The target, a HEPN AbiU2-like domain-containing protein from Mesorhizobium: MKYDFDYEFKPVGDILASQHRTCGVDAFVLVYLRAERQIRKLLTFLVYQSSAFIERDGPALRQTLHDAKNLSFPMFDKGIADLAGVGLQVMIGADYERLVTTLKRAKRYRDKLFHGQLPDQFVSTAEFTAVIDEIREWCRLLAEGAQREIGYDGVQPDSHRKGDRAHIAQRSSARLPNLAAYAAFLKAL

The starting design, an 86-residue minibinder: GDDDDGDYPLELFFVDKKSGKEASVKFTIPDDYDNDEEAVKAFKKARKQILKKVKKQGFEIGKKYIDKFLAARLGEDPEFLTSHLN

This is the structural model for those sequences.
């Protein structure tokens, strides 16, 4: 099975191509959720590098992350940097500041949508298209940078997999010797 | 597996082409499934929620778009999911 970056984003393109009157905002929501999921999968992969965790711990690990409600993008970045030794800025590279600015703007749009504002009252179709393209670029650069730095791109299914980077396994094992330590780690972000 | 983020609210916007009326529907759908049967179950539940809210307003168009959107959220083929509707 070939589950890659193009496969992950094909459905977003299909929504945009539909020409439905609200396809821009709908595609925006779908692409924004993909960016959030990628960051979450990167953290999950890094946590799972601890020697304390094996396949049967998967449900408990997922519950622990779920219970740490309201983790923000900066908290995920901090957690990734702590466990990997490098953060998202290193993974993304030169475009990091520009794309983080776009992600902050995208979050404001998502927050307005949850408060019931209709998208055509505050964001043009052209703006949604531009933001979708920049979020896709963020996800692509992150996938490439994460693959380079930690051996996992945050896109492939099943982030509960062991990698081959000994320094990451050592860092994660030292910081996360059990589930209670993981919960405390998430609280401290 | 590890993609279960809990109950994130989603909002889907609709426009009835005939009336020009706009509506939005908030719903939740997990995106972590062990098998196709669970994906079909989640699809049917979310679809029912959306159509119930839209039906009161007389909006019958957009069912194919709803199915495409839900399939995109679930990571499935829309024709696979819709083949399980009665």
């Amino acid at each position: 099975m070939k589950y890659d970056f193009d496969y992950e984003f094909k459905p977003v393109g299909d929504i945009l191509a539909s020409q439905h009157r609200t396809c821009g905002v709908d595609a925006f929501v779908l692409v924004y959720l993909r960016a959030e999921r990628q960051i979450r999968k990167l953290l999950t992969f890094l946590v799972y590098q601890s020697s304390a965790f094996i396949e049967r711990d998967g449900p408990a690990l997922r519950q622990t992350l779920h219970d740490a409600k309201n983790l923000s993008f900066p908290m995920f970045d901090k957690g990734i940097a702590d466990l990997a030794g490098v953060g998202l800025q290193v993974m993304i590279g030169a475009d990091y500041e520009r794309l983080v600015t776009t992600l902050k703007r995208a979050k404001r749009y998502r927050d307005k949508l949850f408060h019931g504002q209709l998208p055509d009252q505050f964001v043009s179709t052209a703006e949604f298209t531009a933001v979708i393209d920049e979020i896709r670029e963020w996800c692509r650069l992150l996938a490439e940078g994460a693959q380079r730095e930690i051996g996992y791109d945050g896109v492939q299914p099943d982030s509960h997999r062991k990698g081959d980077r000994a320094h990451i396994a050592q860092r994660s094992s030292a910081r996360l010797p059990n589930l209670a330590a993981y919960a405390a780690f998430l609280k401290a972000l | 597996g590890d993609d279960d983020d809990g109950d994130y609210p989603l909002e889907l916007f609709f426009v009835d082409k005939k009336s020009g009326k706009e509506a939005s529907v908030k719903f939740t759908i997990p995106d972590d499934y062990d098998n196709d049967e669970e994906a079909v179950k989640a699809f049917k539940k979310a679809r029912k929620q959306i159509l119930k809210k839209v039906k009161k307003q007389g909006f019958e168009i957009g069912k194919k778009y709803i199915d495409k959107f839900l399939a995109a959220r679930l990571g499935e083929d829309p024709e696979f999911l819709t083949s399980h509707l009665n």

The site was largely helical. It combined nonpolar target residues (I15, V25, V29, L30, L33, L113, F114) with the acidic D26, a loop running through H20 and T22, and basic residues including R37, R40, K41 and R62. The binder met it with two strands, its second helix and its N-terminal loop. All structures and outcomes here were computed, and none reflects a measured affinity.

## Step 1: Position 9

Changing P to V at position 9 of the binder was predicted to be neutral. In the first strand, the proline ring had rested against target F114, which valine only grazed. That packing apparently contributed little, and the starting design remained the current lead.

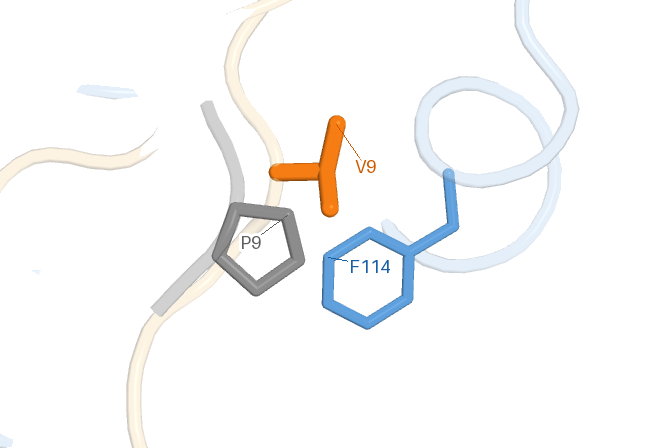
P to V at position 9 beside target F114, with the old side chain gray, the new one orange and the target blue. The close-ups each come from a single predicted structure, whose polar contacts are dashed; some don't hold up in repeat predictions, and the text doesn't count them.

## Step 2: Positions 11 and 32

Two edits, E to Q at position 11 and D to E at position 32, were together predicted to be beneficial. In the first strand, E11 had only brushed target L113 and F114, whereas Q11 hydrogen-bonded to the L113 backbone. An amide can donate a hydrogen bond where a carboxylate cannot, a plausible explanation, although neither edit was tested alone. Loop residue 32 stayed in marginal contact with target R62, and binder R73 lost its packing against target L33. This variant became the current lead.

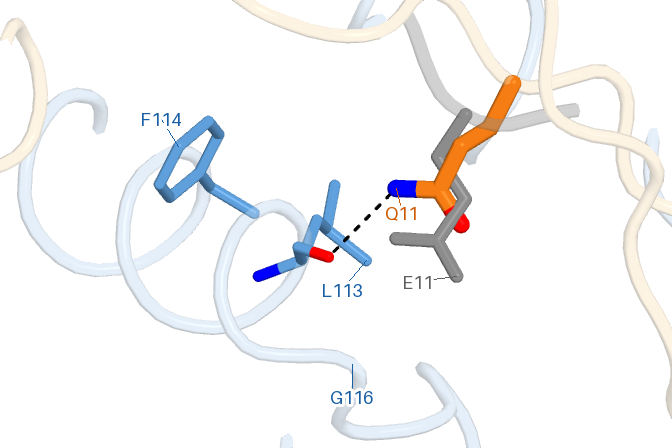
E to Q at position 11, with target L113, F114 and G116.

## Step 3: Position 31

The edit D to L at position 31 was predicted to be deleterious. This loop aspartate had no stable partner, while leucine lay against target R40. Binder D34 also gained a salt bridge to target R62, and binder R73 again met target L33. These added contacts did not explain the decline, and the edit was dropped.

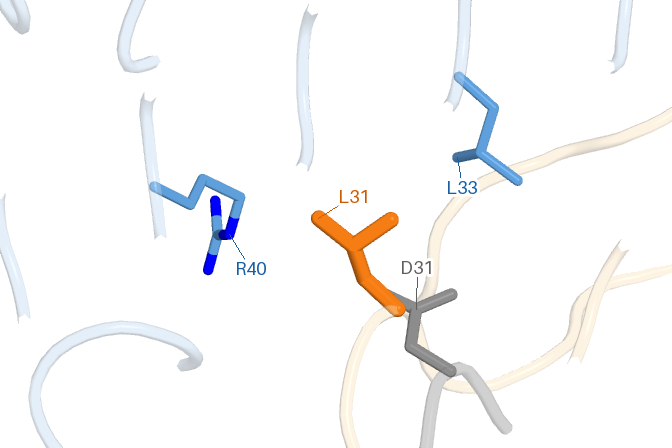
D to L at position 31, with target L33 and R40.

## Step 4: Position 61

A deleterious effect was predicted for I to V at position 61. The loop isoleucine had leaned on target H20; valine, one carbon smaller, made no lasting contact, and the binder shifted on the target. The extra reach probably helped seat the binder, and I61 was retained.

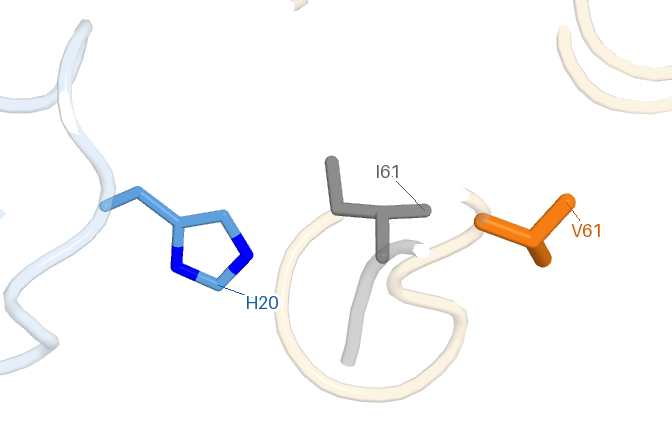
I to V at position 61, with target H20.

## Step 5: Positions 13 and 65

Combining F to Y at position 13 with Y to S at position 65 was predicted to be strongly deleterious. In the current lead, F13 of the first strand made backbone hydrogen bonds to target T22 and D26 and nestled among T22, V25, L113 and P119. Binder Y65, on the second helix, covered target I15, S18 and H20 and hydrogen-bonded to D26. The variant could not be placed reliably and was discarded. Burying a new hydroxyl at 13, removing the ring at 65, or both could have been responsible.

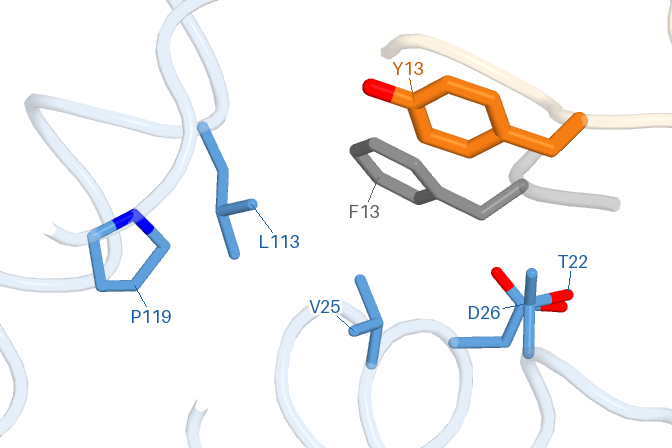
F to Y at position 13, with target T22, V25, D26, L113 and P119.

## Step 6: Position 73

The edit R to A at position 73 was predicted to be strongly beneficial. On the second helix, arginine had only skimmed target L30 and L33. With alanine there, the backbone hydrogen-bonded to target R37; binder K26 also packed against target F114, and binder D34 paired with target R62. Removing a long cationic side chain near nonpolar and basic residues may have let the binder settle more closely. The variant took over as the current lead.

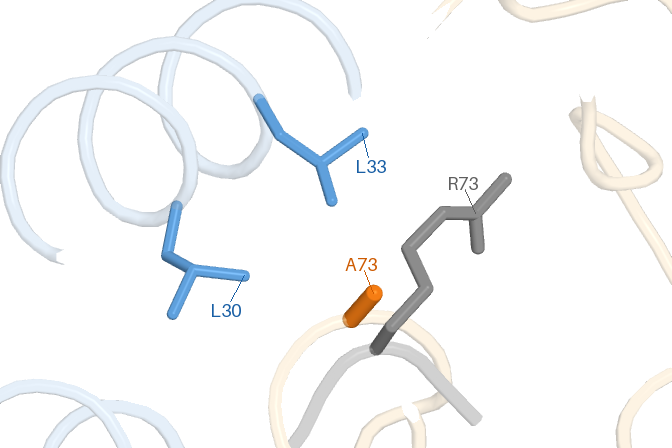
R to A at position 73, with target L30 and L33.

## Step 7: Positions 11 and 12

The prediction for Q to M at position 11 with L to K at position 12 was strongly deleterious. Binder Q11 had bonded to the backbone of target L113 and lain against F114, while its strand neighbour L12 scarcely met target D26. No dependable arrangement of the complex emerged. Methionine could not donate the amide's hydrogen bond, and lysine put a charge at a nonpolar position, but this step could not separate the two. Neither edit was kept.

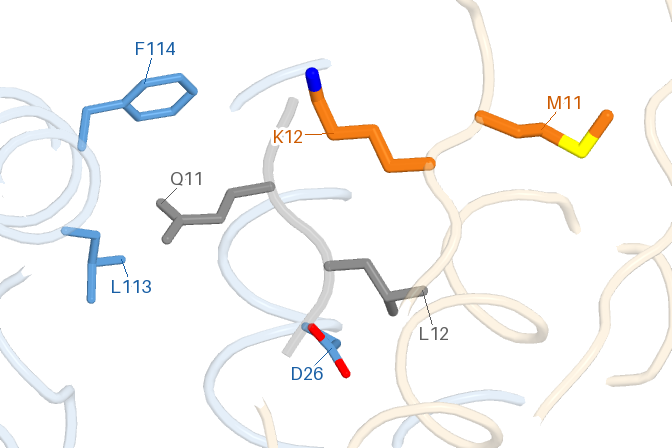
Q to M at position 11 and L to K at position 12, overlaid on the earlier pose with target D26, L113 and F114.

## Step 8: Positions 21 and 68

Together, K to Y at position 21 and K to I at position 68 were predicted to be deleterious. Residue 21, in the second strand, had no persistent target contact in either form, and helix residue 68 touched target I15 in both. Binder Y65 and F69 gained packing against target S18 and I15, respectively. The contacts left the loss unexplained, and both lysines stayed.

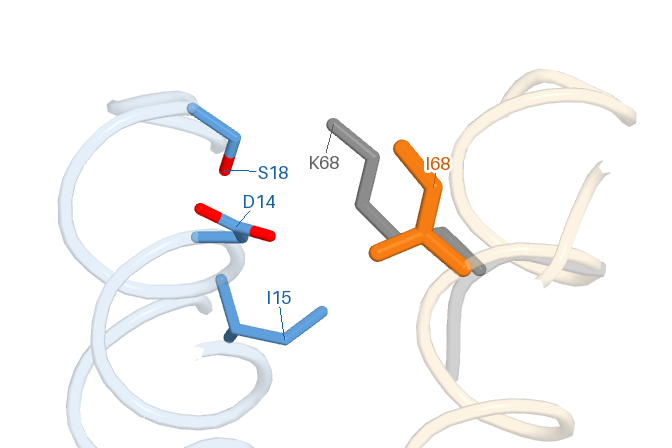
K to I at position 68, with target D14, I15 and S18.

## Step 9: Position 12

On its own, L to K at position 12 was predicted to be strongly deleterious. Although leucine made only glancing contact with target D26, replacing it left the binder without a credible placement, so this edit would have sufficed to cause the loss in step 7. Side chains alternate faces along a strand, and L12, between the contacting Q11 and F13, may have supported the binder's own fold. The current lead stood.

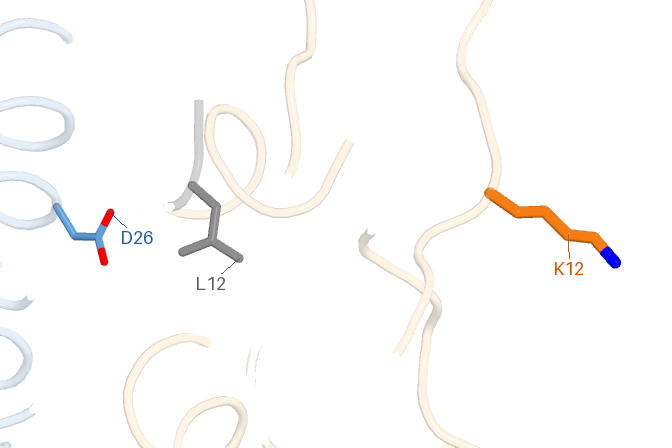
L to K at position 12, overlaid on the earlier pose with target D26.

## Step 10: Positions 65 and 69

Pairing Y to S at position 65 with F to R at position 69 was predicted to be strongly deleterious. The two rings sat a helical turn apart, Y65 against target I15, H20 and D26, and F69 against target D26 and L30. The variant had no well-defined binding mode and was set aside. Whatever attraction arginine offered to target D26 apparently could not make up for the lost aromatic surface and tyrosine hydrogen bond.

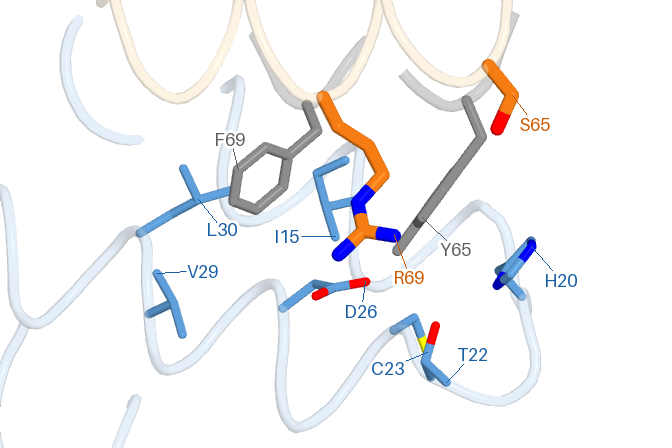
Y to S at position 65 and F to R at position 69, overlaid on the earlier pose with target I15, H20, D26 and L30.

## Step 11: Positions 13 and 22

A neutral result was predicted for F to L at position 13 with E to Q at position 22. L13 kept the packing against target T22 and V25 and exchanged L113 for L118, but lost the backbone hydrogen bonds. In the second strand, binder E22 had hardly reached target R21 and T22, whereas Q22 met L118 and bonded to the P119 backbone. The backbone of binder D5 also bonded to target H66. Gains may have offset losses, and the current lead was unchanged.

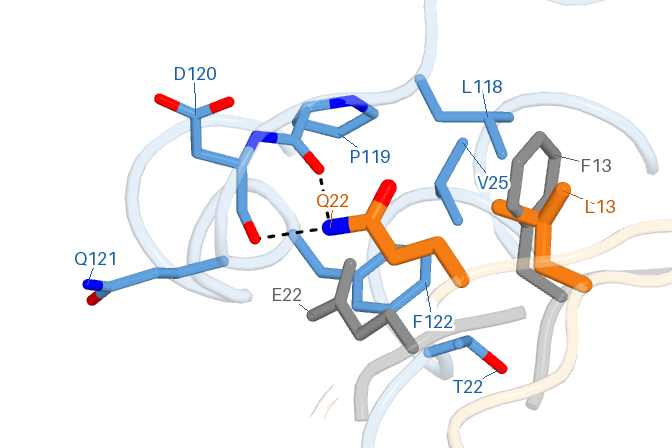
F to L at position 13 and E to Q at position 22, with target T22, V25, L118 and P119.

## Step 12: Positions 12 and 31

The edits L to D at position 12 and D to E at position 31 were predicted to be strongly deleterious. In the current lead, D31 formed a salt bridge with target R40; the variant gave no trustworthy complex and was rejected. Since glutamate preserved the charge, suspicion fell on the loss of L12, although the longer acid was never tested alone.

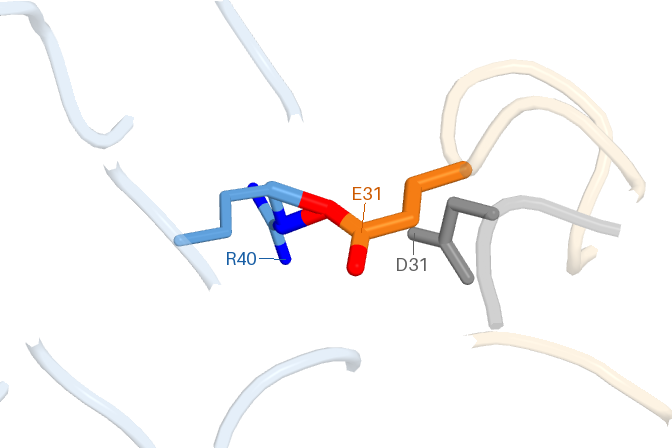
D to E at position 31, with target R40.

## Step 13: Positions 12 and 14

With F to Y at position 14 alongside it, L to K at position 12 was predicted to be strongly deleterious. Binder F14 had been only at the fringe of target H20 and T22. Placement became uncertain, as with the lysine alone, so tyrosine provided no rescue. Neither edit went forward.

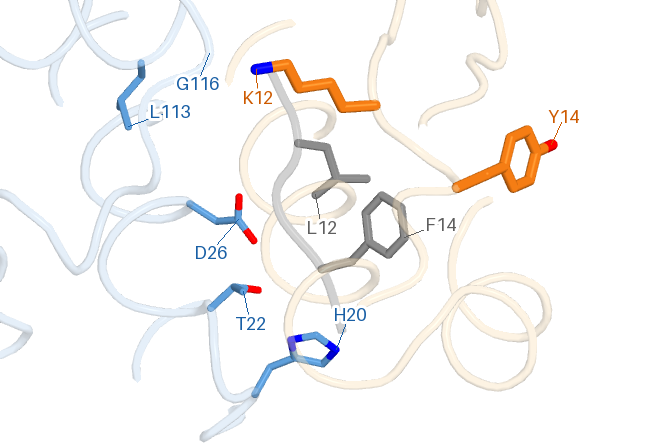
F to Y at position 14 and L to K at position 12, overlaid on the earlier pose with target H20, T22 and D26.

## Step 14: Positions 12 and 34

For L to G at position 12 with D to E at position 34, the prediction was strongly deleterious. Binder D34, in a loop, had been paired with target R62, and the variant could not be positioned with confidence. Glycine adds no charge, so if position 12 was the cause, losing nonpolar bulk or strand rigidity was enough. The current lead was retained.

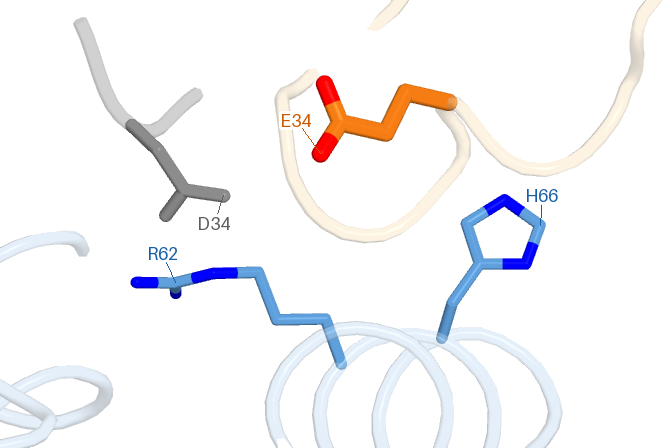
D to E at position 34, overlaid on the earlier pose with target R62 and H66.

## Step 15: Positions 10 and 31

Jointly, L to I at position 10 and D to L at position 31 were predicted to be beneficial. Binder L10 had only brushed target V29 and F114, while isoleucine, a branched residue well suited to strands, packed against V29. Residue 31 traded its salt bridge for packing against target L33, R37 and R40; arginine's long stem can accommodate a nonpolar partner. Binder Q11 and Y65 added packing against target L113 and S18, respectively.

The same leucine had been predicted to be deleterious in step 3. It may have fitted better once binder R73 was gone, or I10 may have supplied the gain. Both edits entered the current lead.

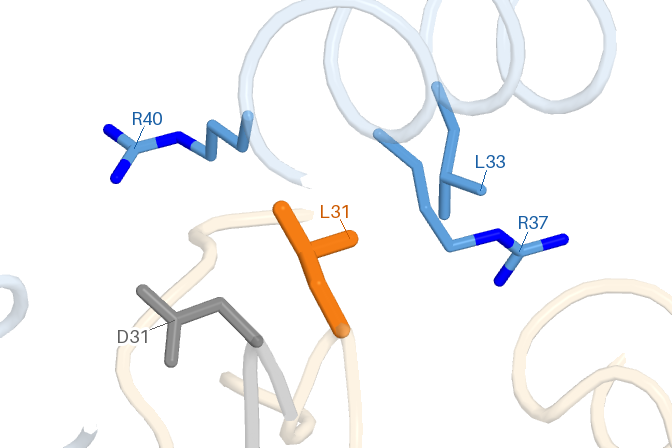
D to L at position 31, with target L33, R37 and R40.

## Step 16: Positions 13 and 69

The combination of F to Y at position 13 and F to D at position 69 was predicted to be strongly deleterious. Binder F13 had lain against target T22, V25 and L113, and F69 against target D26, V29 and L30. No reliable complex remained. Aspartate would have brought a like charge toward target D26 while uncovering nonpolar surface, though the tyrosine may also have contributed. Both phenylalanines were kept.

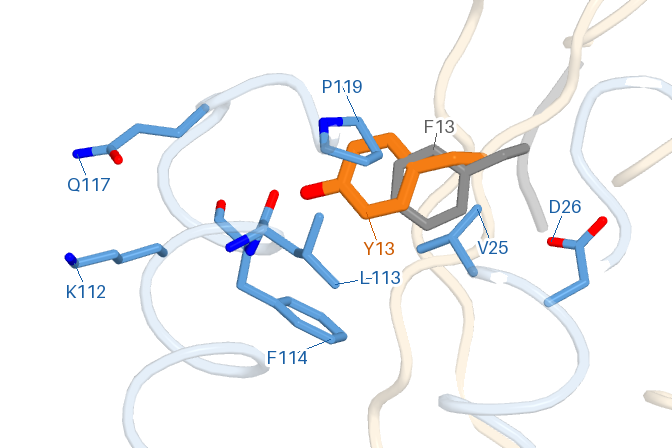
F to Y at position 13, overlaid on the earlier pose with target V25, D26, L113 and P119.

## Step 17: Positions 33 and 75

Changing Y to W at position 33 and G to V at position 75, both in loops, was predicted to be neutral. Y33 had grazed target R62, whereas W33 rested on target R37; residue 75 stayed peripheral. Elsewhere, backbone hydrogen bonds formed to target R21 and R37, and binder I29 replaced L31 against target L33, but binder I61 and Y65 lost packing against target H20 and S18, respectively. The exchanges seemed to balance, and the edits were not adopted.

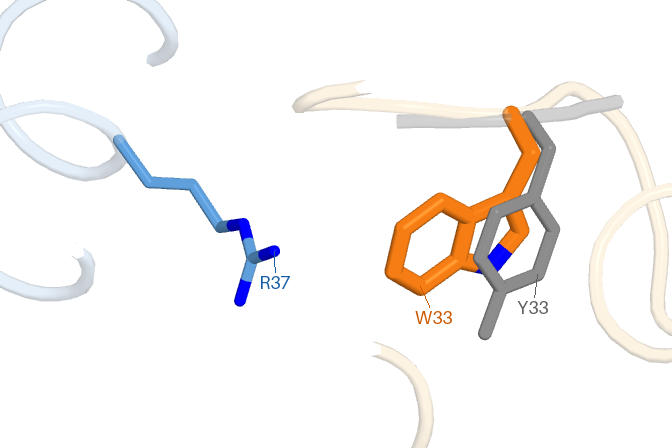
Y to W at position 33, with target R37.

## The resulting design

The best design overall was that of step 15: GDDDDGDYPIQLFFVDKKSGKEASVKFTIPLEYDNDEEAVKAFKKARKQILKKVKKQGFEIGKKYIDKFLAAALGEDPEFLTSHLN

It differed from the start by I10, Q11, L31, E32 and A73, a combination predicted to be strongly beneficial, and its interface was modelled with confidence.

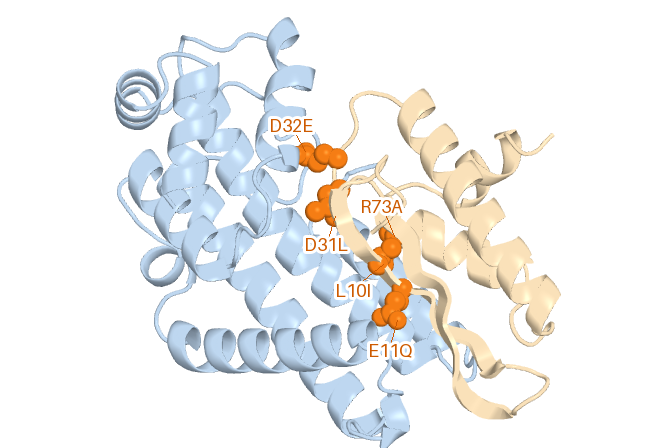
The final complex, with the target pale blue, the binder pale orange and side chains that differ from the start as orange spheres.

The predictions favored a first strand that combined nonpolar packing with hydrogen bonds: I10 against target V29, an amide at 11 for the backbone of target L113, and a nonpolar residue at 13 over target T22 and V25. On the second helix they favored aromatic Y65 and F69 around target D26, and a small residue in place of arginine at 73. In the loops, the preferred design placed I61 against target H20, acids at 32 and 34 against target R62, and leucine at 31, which was favored only alongside I10 and A73.

The predictions argued against charge or glycine at binder position 12, despite its scant target contact, and against shortening I61. Tyrosine at 13, serine at 65 and either charge at 69 also appeared best avoided, although that evidence came only from paired edits.